The target was a bacterial MaoC-like domain-containing protein, with this sequence: MKLDLKQLVMYAGASQDFNEIHYNFDVAKKAGFSRPIVHGMLTMALCIKEALKNLNAKPQDIKKVKARFINPILLEEDINFEIKEESPDKKIVIVICKKENGETATECKVELK

The starting design was a 63-residue minibinder: MKIQLTKEQAQRALLFIIYQAPPDPTGEEFELSLDLETGEVTAEGDEESLEKVKAFLRAVASQ

Co-folded model of the target and the binder:
């Protein structure tokens, strides 16, 4: 899965958080990244959606969510989601968003009611 | 940081995260937890990121 510049610009508009590191290449380079970085809250949203899909559940079924934002995702980076089941009743899942290089970008734990 | 919401407010915050694009934390490492049974929200990270989350939660609470 890849996130493109249009998606990041649209997210910045929707969130009204115009931190330019998400769409300005010069700002990203000055911050030490080869290109703009994805919003952490967008990654959290994607992790929660993957969790709900895996559990065949709806947002209303959620009891608790915990997200750890560990490493940023680069614009156009090929990311993937790894899903774990921690409980026998399949009410708890941990979703790991993995960067192209195998590092963890975001860890999200979703617990159902 | 801990912030106490009602269950309804916590559910709205969750839906905003999933569908509505809340403001993004700016720190390298940040942690956010929502407990929908108690309404408790916890967050850990740098001061700027915590202020953004606090502003988001205030906006949700005022709806």

The site had two sides. Along one, the binder's second strand and the loop after it made backbone hydrogen bonds to target Lys63, Val65, Ala67 and Phe69. Along the other, the binder's first helix rested on a largely hydrophobic surface formed by target Met41, Met44, Ile48, Lys49, Pro59 and Ile62. The binder loop joining helix to strand ran past target Tyr11, Asp17 and Met41. All structures and binding effects described here were predicted by computation, and none was measured.

The first round tried Q11R on the starting design, which served as the template, the best design so far. Binder Gln11, in the first helix, only grazed target Pro59 and Gln60. Predicted affinity was essentially unchanged, and the template stayed. The arginine found no lasting partner. Elsewhere, target Asp17 lost its salt bridge to binder Lys52 and had the like-charged binder Asp24 close by, apparently at little cost.

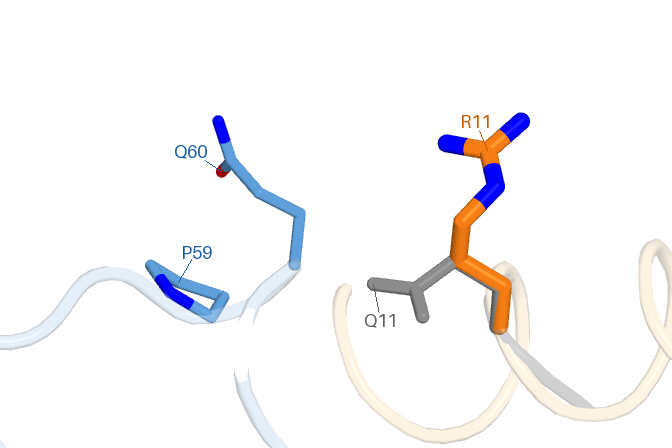
Q11R near target Pro59 and Gln60, with the old side chain in gray, the new one in orange and target residues in blue. In every panel, a dashed line is a polar contact in that particular model; a bond that most other predictions lack is treated as absent in the text.

Next came E37D, in the loop after the second strand, where binder Glu37 lay against target Lys63. Predicted affinity held level, and glutamate was retained. Aspartate kept both the charge and the contact, suggesting that the extra methylene mattered little.

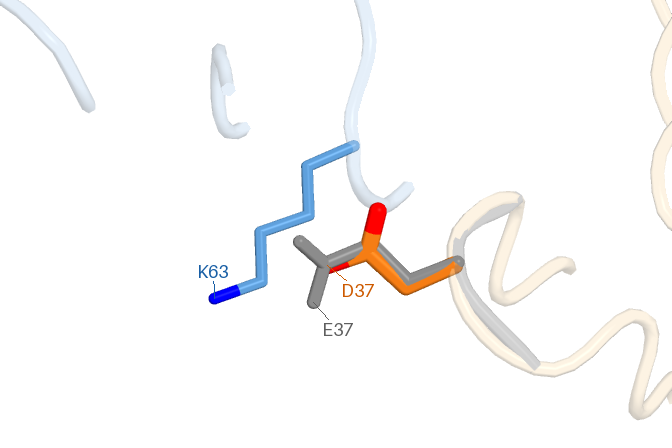
E37D beside target Lys63.

L34P altered the second strand, where binder Leu34 was hydrogen-bonded through its backbone to target Val65. Predicted affinity decreased, and the substitution was dropped. Proline kept a backbone bond and pressed against Val65, while binder Asp35 gained contact with target Lys64. Proline has no amide hydrogen and restricts backbone angles, so it may have strained the strand despite these added contacts.

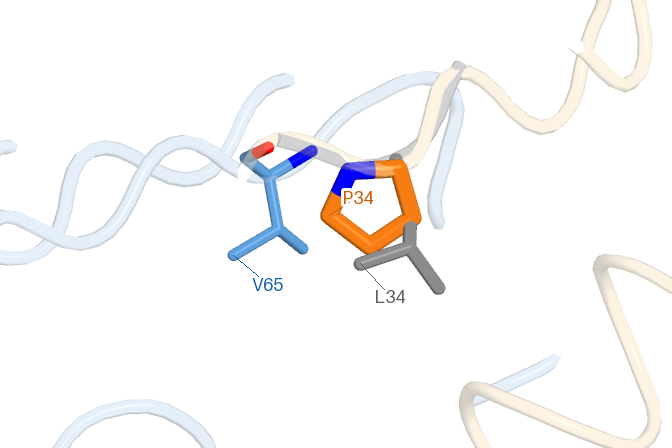
L34P beside target Val65.

Round four made E31A in the same strand. Binder Glu31 had lain against target Lys66 and Arg68, forming salt bridges with both. Predicted affinity increased, and this design became the template. Alanine only brushed target Ala67 and Arg68. Binder Ser33 also lost its hydrogen bond to the target Val65 backbone, and binder Asp24 its packing against target Met41. These losses did not explain the gain. Possibly the exposed salt bridges had not repaid the cost of desolvating and ordering long, flexible side chains.

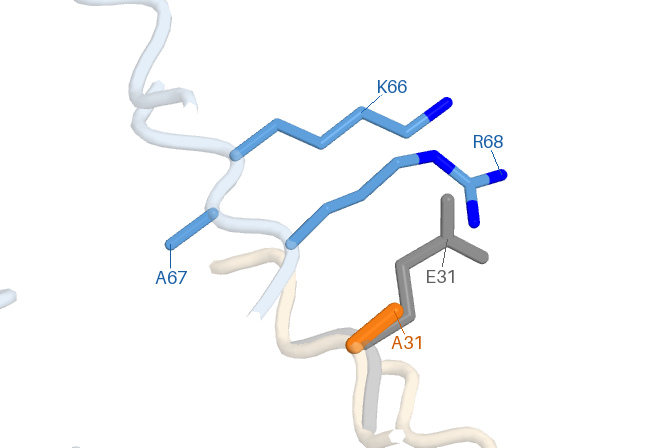
E31A with target Lys66, Ala67 and Arg68.

In the first helix, L14Q replaced a binder leucine that sat against target Ile62. Predicted affinity was far lower, so leucine stayed. Glutamine still reached Ile62, and binder Asp24 regained its packing with target Met41. The likely problem was chemical: an amide on a hydrophobic patch gives up water without finding replacement hydrogen bonds.

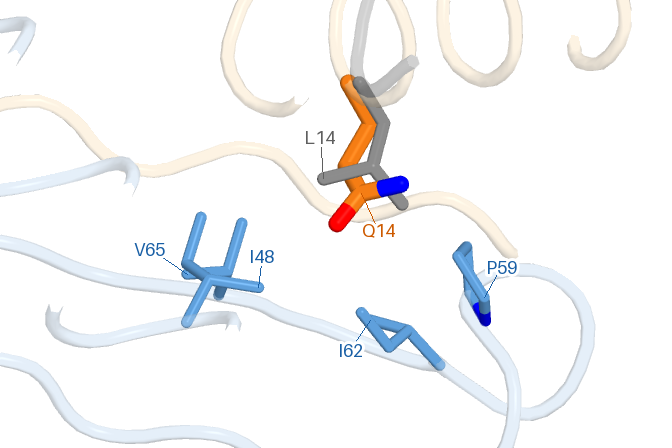
L14Q among target Ile48, Pro59, Ile62 and Val65.

The sixth round tested L36W. Binder Leu36, just past the second strand, touched target Lys63 and shared a backbone hydrogen bond with it. Predicted affinity decreased sharply, and the template was kept. Tryptophan preserved both interactions and added target Ile62. Binder Glu29 formed a salt bridge with target Arg68, binder Asp35 met target Lys64, and binder Asp24 came near the like charge of target Asp17. Such scattered changes suggested that the bulky indole had shifted how the binder sat.

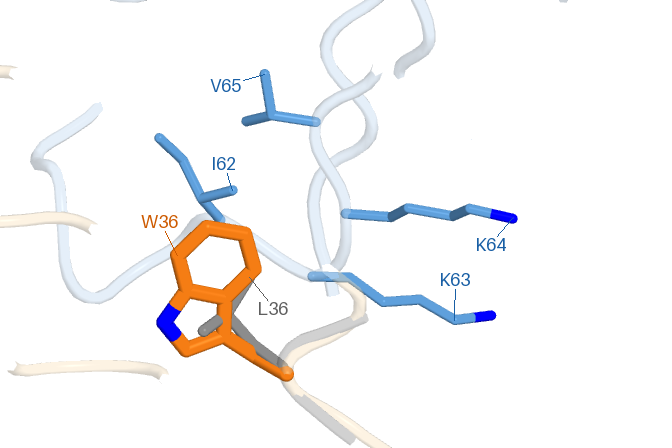
L36W with target Ile62, Lys63, Lys64 and Val65.

L34T returned to binder Leu34, the backbone partner of target Val65. Predicted affinity came out far lower, and threonine was rejected. The backbone bond survived, though target Asp17 lost its salt bridge to binder Lys52 and had binder Asp24 nearby, as in round one. Threonine usually suits strands, so backbone preference alone could hardly account for both substitutions here. Each removed leucine's long hydrophobic side chain, which may have supported the binder's core behind the paired strand.

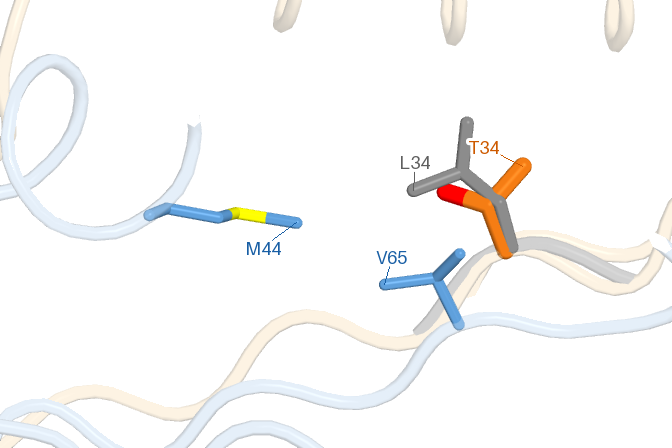
L34T with target Met44 and Val65.

E28R reversed a charge in the binder's connecting loop, where Glu28 made only glancing contact with target Phe69 and Ile70. Predicted affinity scarcely moved, and the substitution was not adopted. Arginine settled against target Phe33, a contact probably too peripheral to matter.

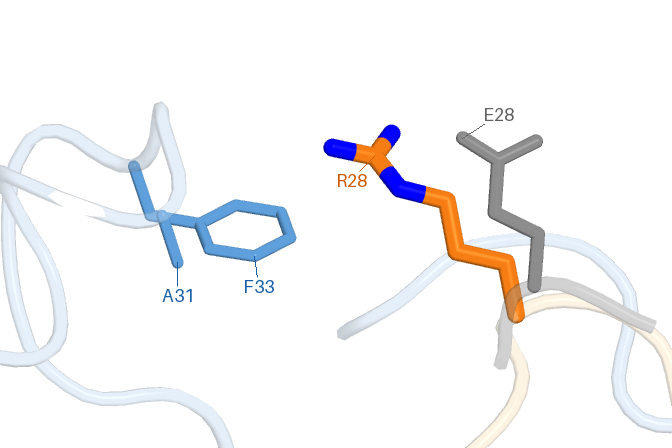
E28R near target Ala31 and Phe33.

Round nine introduced Q11E, placing an acid where binder Gln11 skimmed target Pro59 and Gln60. There was no appreciable change in predicted affinity, and glutamine remained. Glutamate made only a faint contact with target Lys113. Tolerance of either charge suggested a position facing mostly solvent.

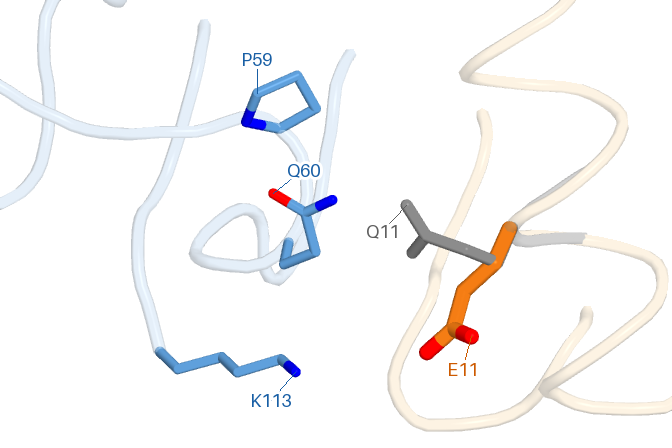
Q11E with target Pro59, Gln60 and Lys113.

P25G changed the connecting loop, where the ring of binder Pro25 rested on target Met41 and Phe69. The decrease in predicted affinity was large, and proline was kept. Glycine had no persistent contact with the target, while binder Asp24 lay against target Gly40 and Met41 and close to Asp17. Removing the ring probably cost both hydrophobic packing and loop rigidity.

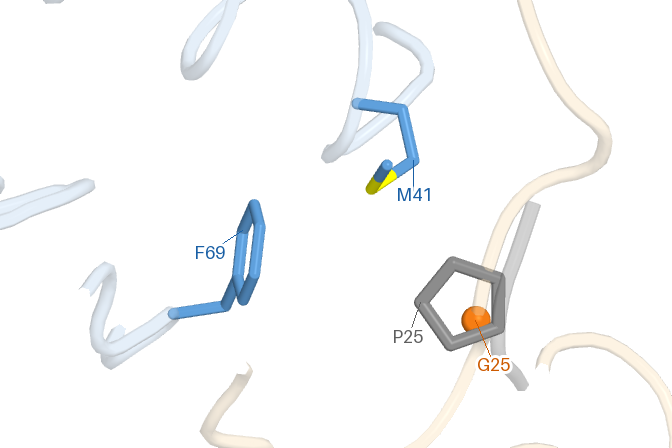
P25G beside target Met41 and Phe69.

P25E then put a longer, charged side chain in place of the same proline, over target Met41 and Phe69. Predicted affinity was again far lower, leaving the template as it was. Glutamate reached Phe69 but not Met41, and binder Asp24 gained a hydrogen bond to target His22. Together, the two variants implied that this spot favored a compact, nonpolar ring that also restrained the backbone.

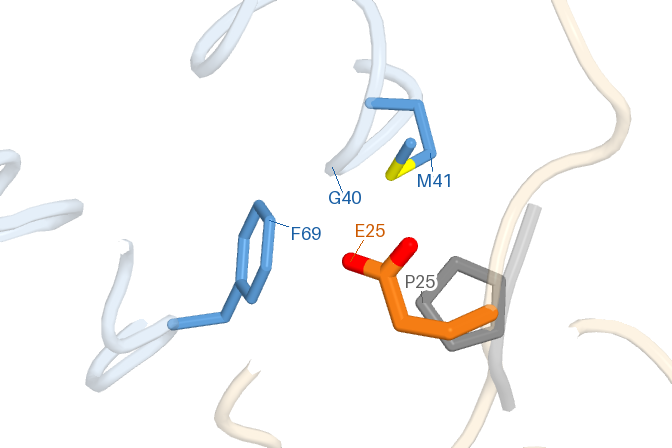
P25E with target Gly40, Met41 and Phe69.

Two residues earlier, P23S replaced a binder proline that only lightly touched target Ser15, Asp17 and Met41. Predicted affinity decreased steeply, and serine was discarded. It made the same slight contacts, but binder Pro25 came away from target Phe69, and the salt bridge from binder Lys52 to target Asp17 disappeared. Pro23 most likely acted indirectly, shaping the loop so that its neighbors met the target.

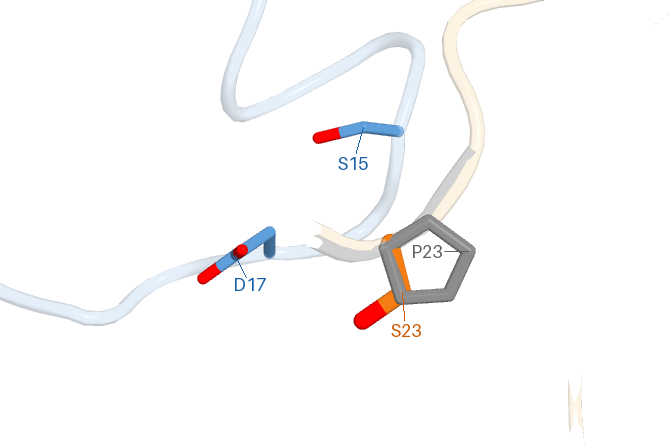
P23S near target Ser15 and Asp17.

Round thirteen made Q20G where the first helix gave way to the loop. Binder Gln20 had only marginal contact with target Tyr11. Predicted affinity was higher, and Q20G joined E31A in the template. Glycine's contact with Tyr11 was just as marginal, so the interface offered no explanation. Glycine can adopt backbone angles that are costly for other residues, and it may have eased the turn out of the helix.

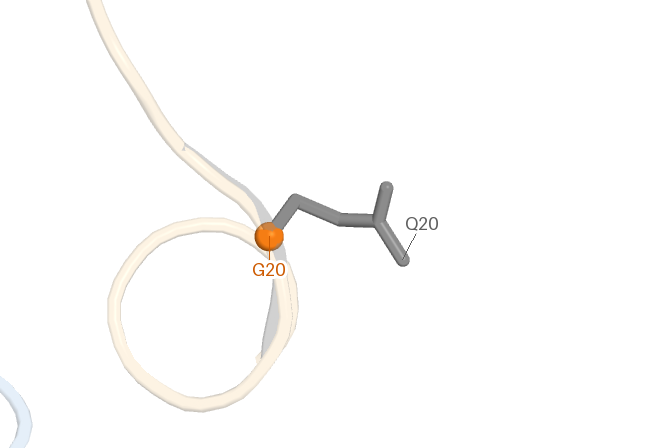
Q20G, with no target residue near enough to be drawn.

P22A followed, at a binder loop proline that leaned on target Met41. Predicted affinity was lower than the template's, and the substitution was set aside. Alanine kept the Met41 contact and added a backbone hydrogen bond to target Tyr11, while binder Asp24 approached target Asp17. A more flexible loop may have cost more than the new bond returned.

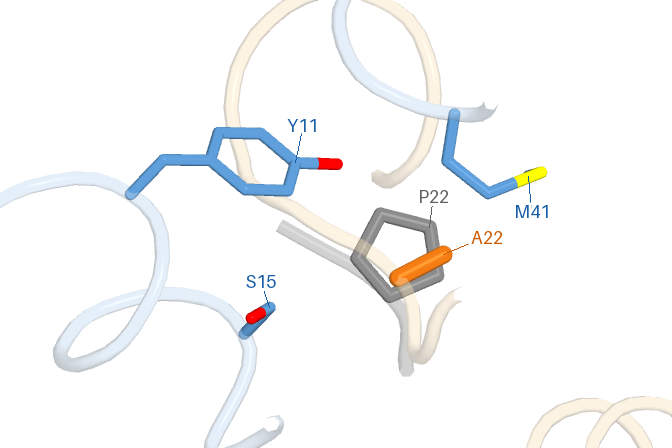
P22A with target Tyr11, Ser15 and Met41.

On the second strand, S33A removed the hydroxyl from binder Ser33, which lay against target Lys66. Predicted affinity remained about the same, so serine stayed. Alanine held the contact, and binder Asp35 picked up target Lys64. The hydroxyl seemed dispensable, consistent with its hydrogen bond having already vanished with E31A.

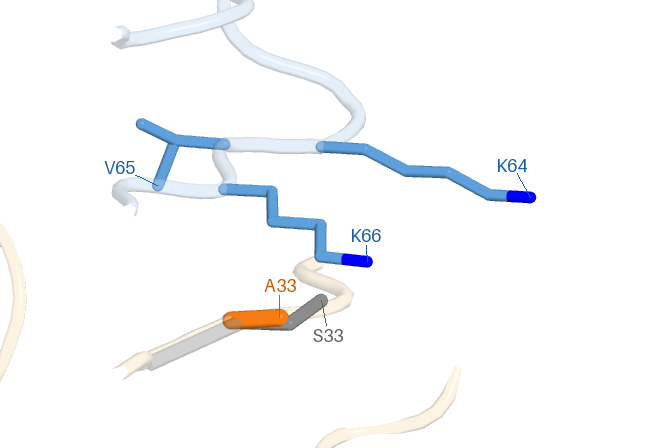
S33A alongside target Lys64, Val65 and Lys66.

F30W enlarged binder Phe30, a strand residue that both packed against target Phe69 and paired with its backbone. Predicted affinity decreased, and phenylalanine was retained. Tryptophan kept those interactions and also reached target Met41. Binder Ala31 gained contact with target Arg68, and binder Asp24 drew close to target Met41 and Asp17, but binder Pro25 lost target Phe69. The larger ring may have crowded the loop out of its preferred position.

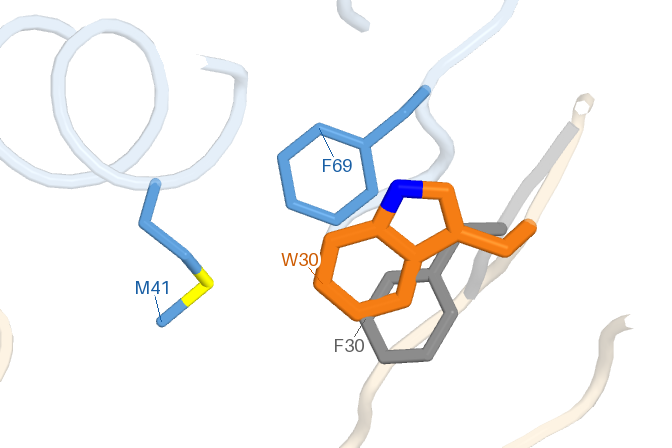
F30W beside target Met41 and Phe69.

Round seventeen repeated Q11R on the current template, where binder Gln11 still just reached target Pro59 and Gln60. Predicted affinity was once more about the same, and arginine was not carried forward. It again made no stable contact, as expected of a position at the rim of the interface.

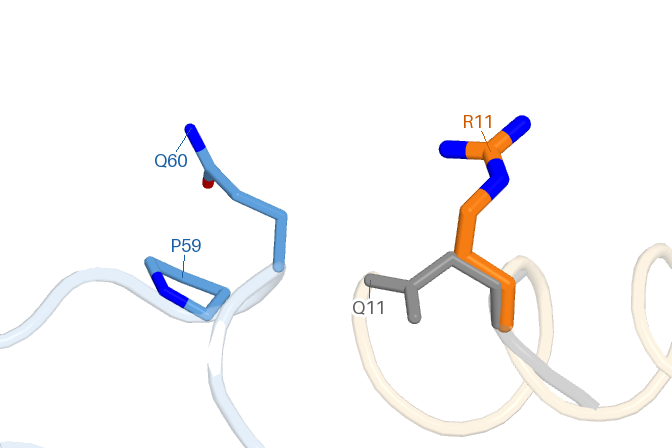
Q11R near target Pro59 and Gln60.

The best design overall carried E31A and Q20G. Its predicted affinity was far higher than the starting design's, and its interface was modelled with confidence. Its sequence was: MKIQLTKEQAQRALLFIIYGAPPDPTGEEFALSLDLETGEVTAEGDEESLEKVKAFLRAVASQ

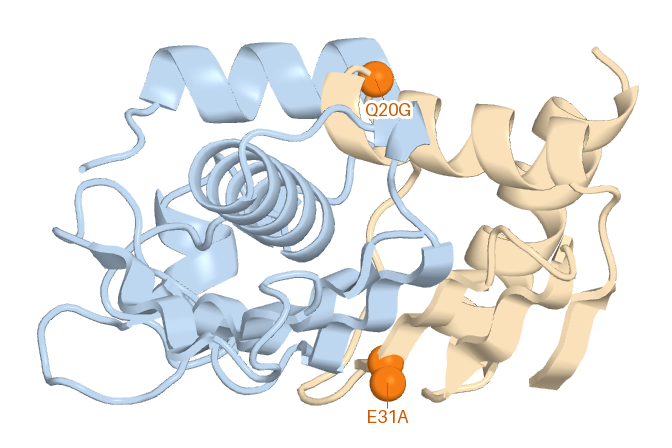
The final complex, with the target in pale blue, the binder in pale orange and the substitutions Q20G and E31A marked by orange spheres.

The predictions favored a binder that combined strand pairing with hydrophobic packing. The backbones of binder Phe30, Leu32, Leu34 and Leu36 paired with target Phe69, Ala67, Val65 and Lys63, respectively, and the Leu32 side chain covered target Met41 and Met44. Side chains mattered even when pairing survived: leucine was preferred to proline or threonine at 34, and tryptophan lowered predicted affinity at both 30 and 36. On the helix, binder Leu14 against target Ile62 was strongly favored over polar glutamine. Binder Leu15, Ile17, Ile18 and Tyr19 completed that face but were never varied.

In the binder's loop, the predictions favored proline at 22, 23 and 25, around an untested Asp24 that hydrogen-bonded to the backbone of target Gly40 and Met41. They also favored small residues at two binder positions, glycine at 20 and alanine at 31, even at the price of salt bridges, while positions 11, 28, 33 and 37 were indifferent to what was tried. The changes to avoid, on this computed evidence, were those that put polar groups in place of the hydrophobic residues tested, added bulk along the paired strand, or took prolines out of the loop over target Met41.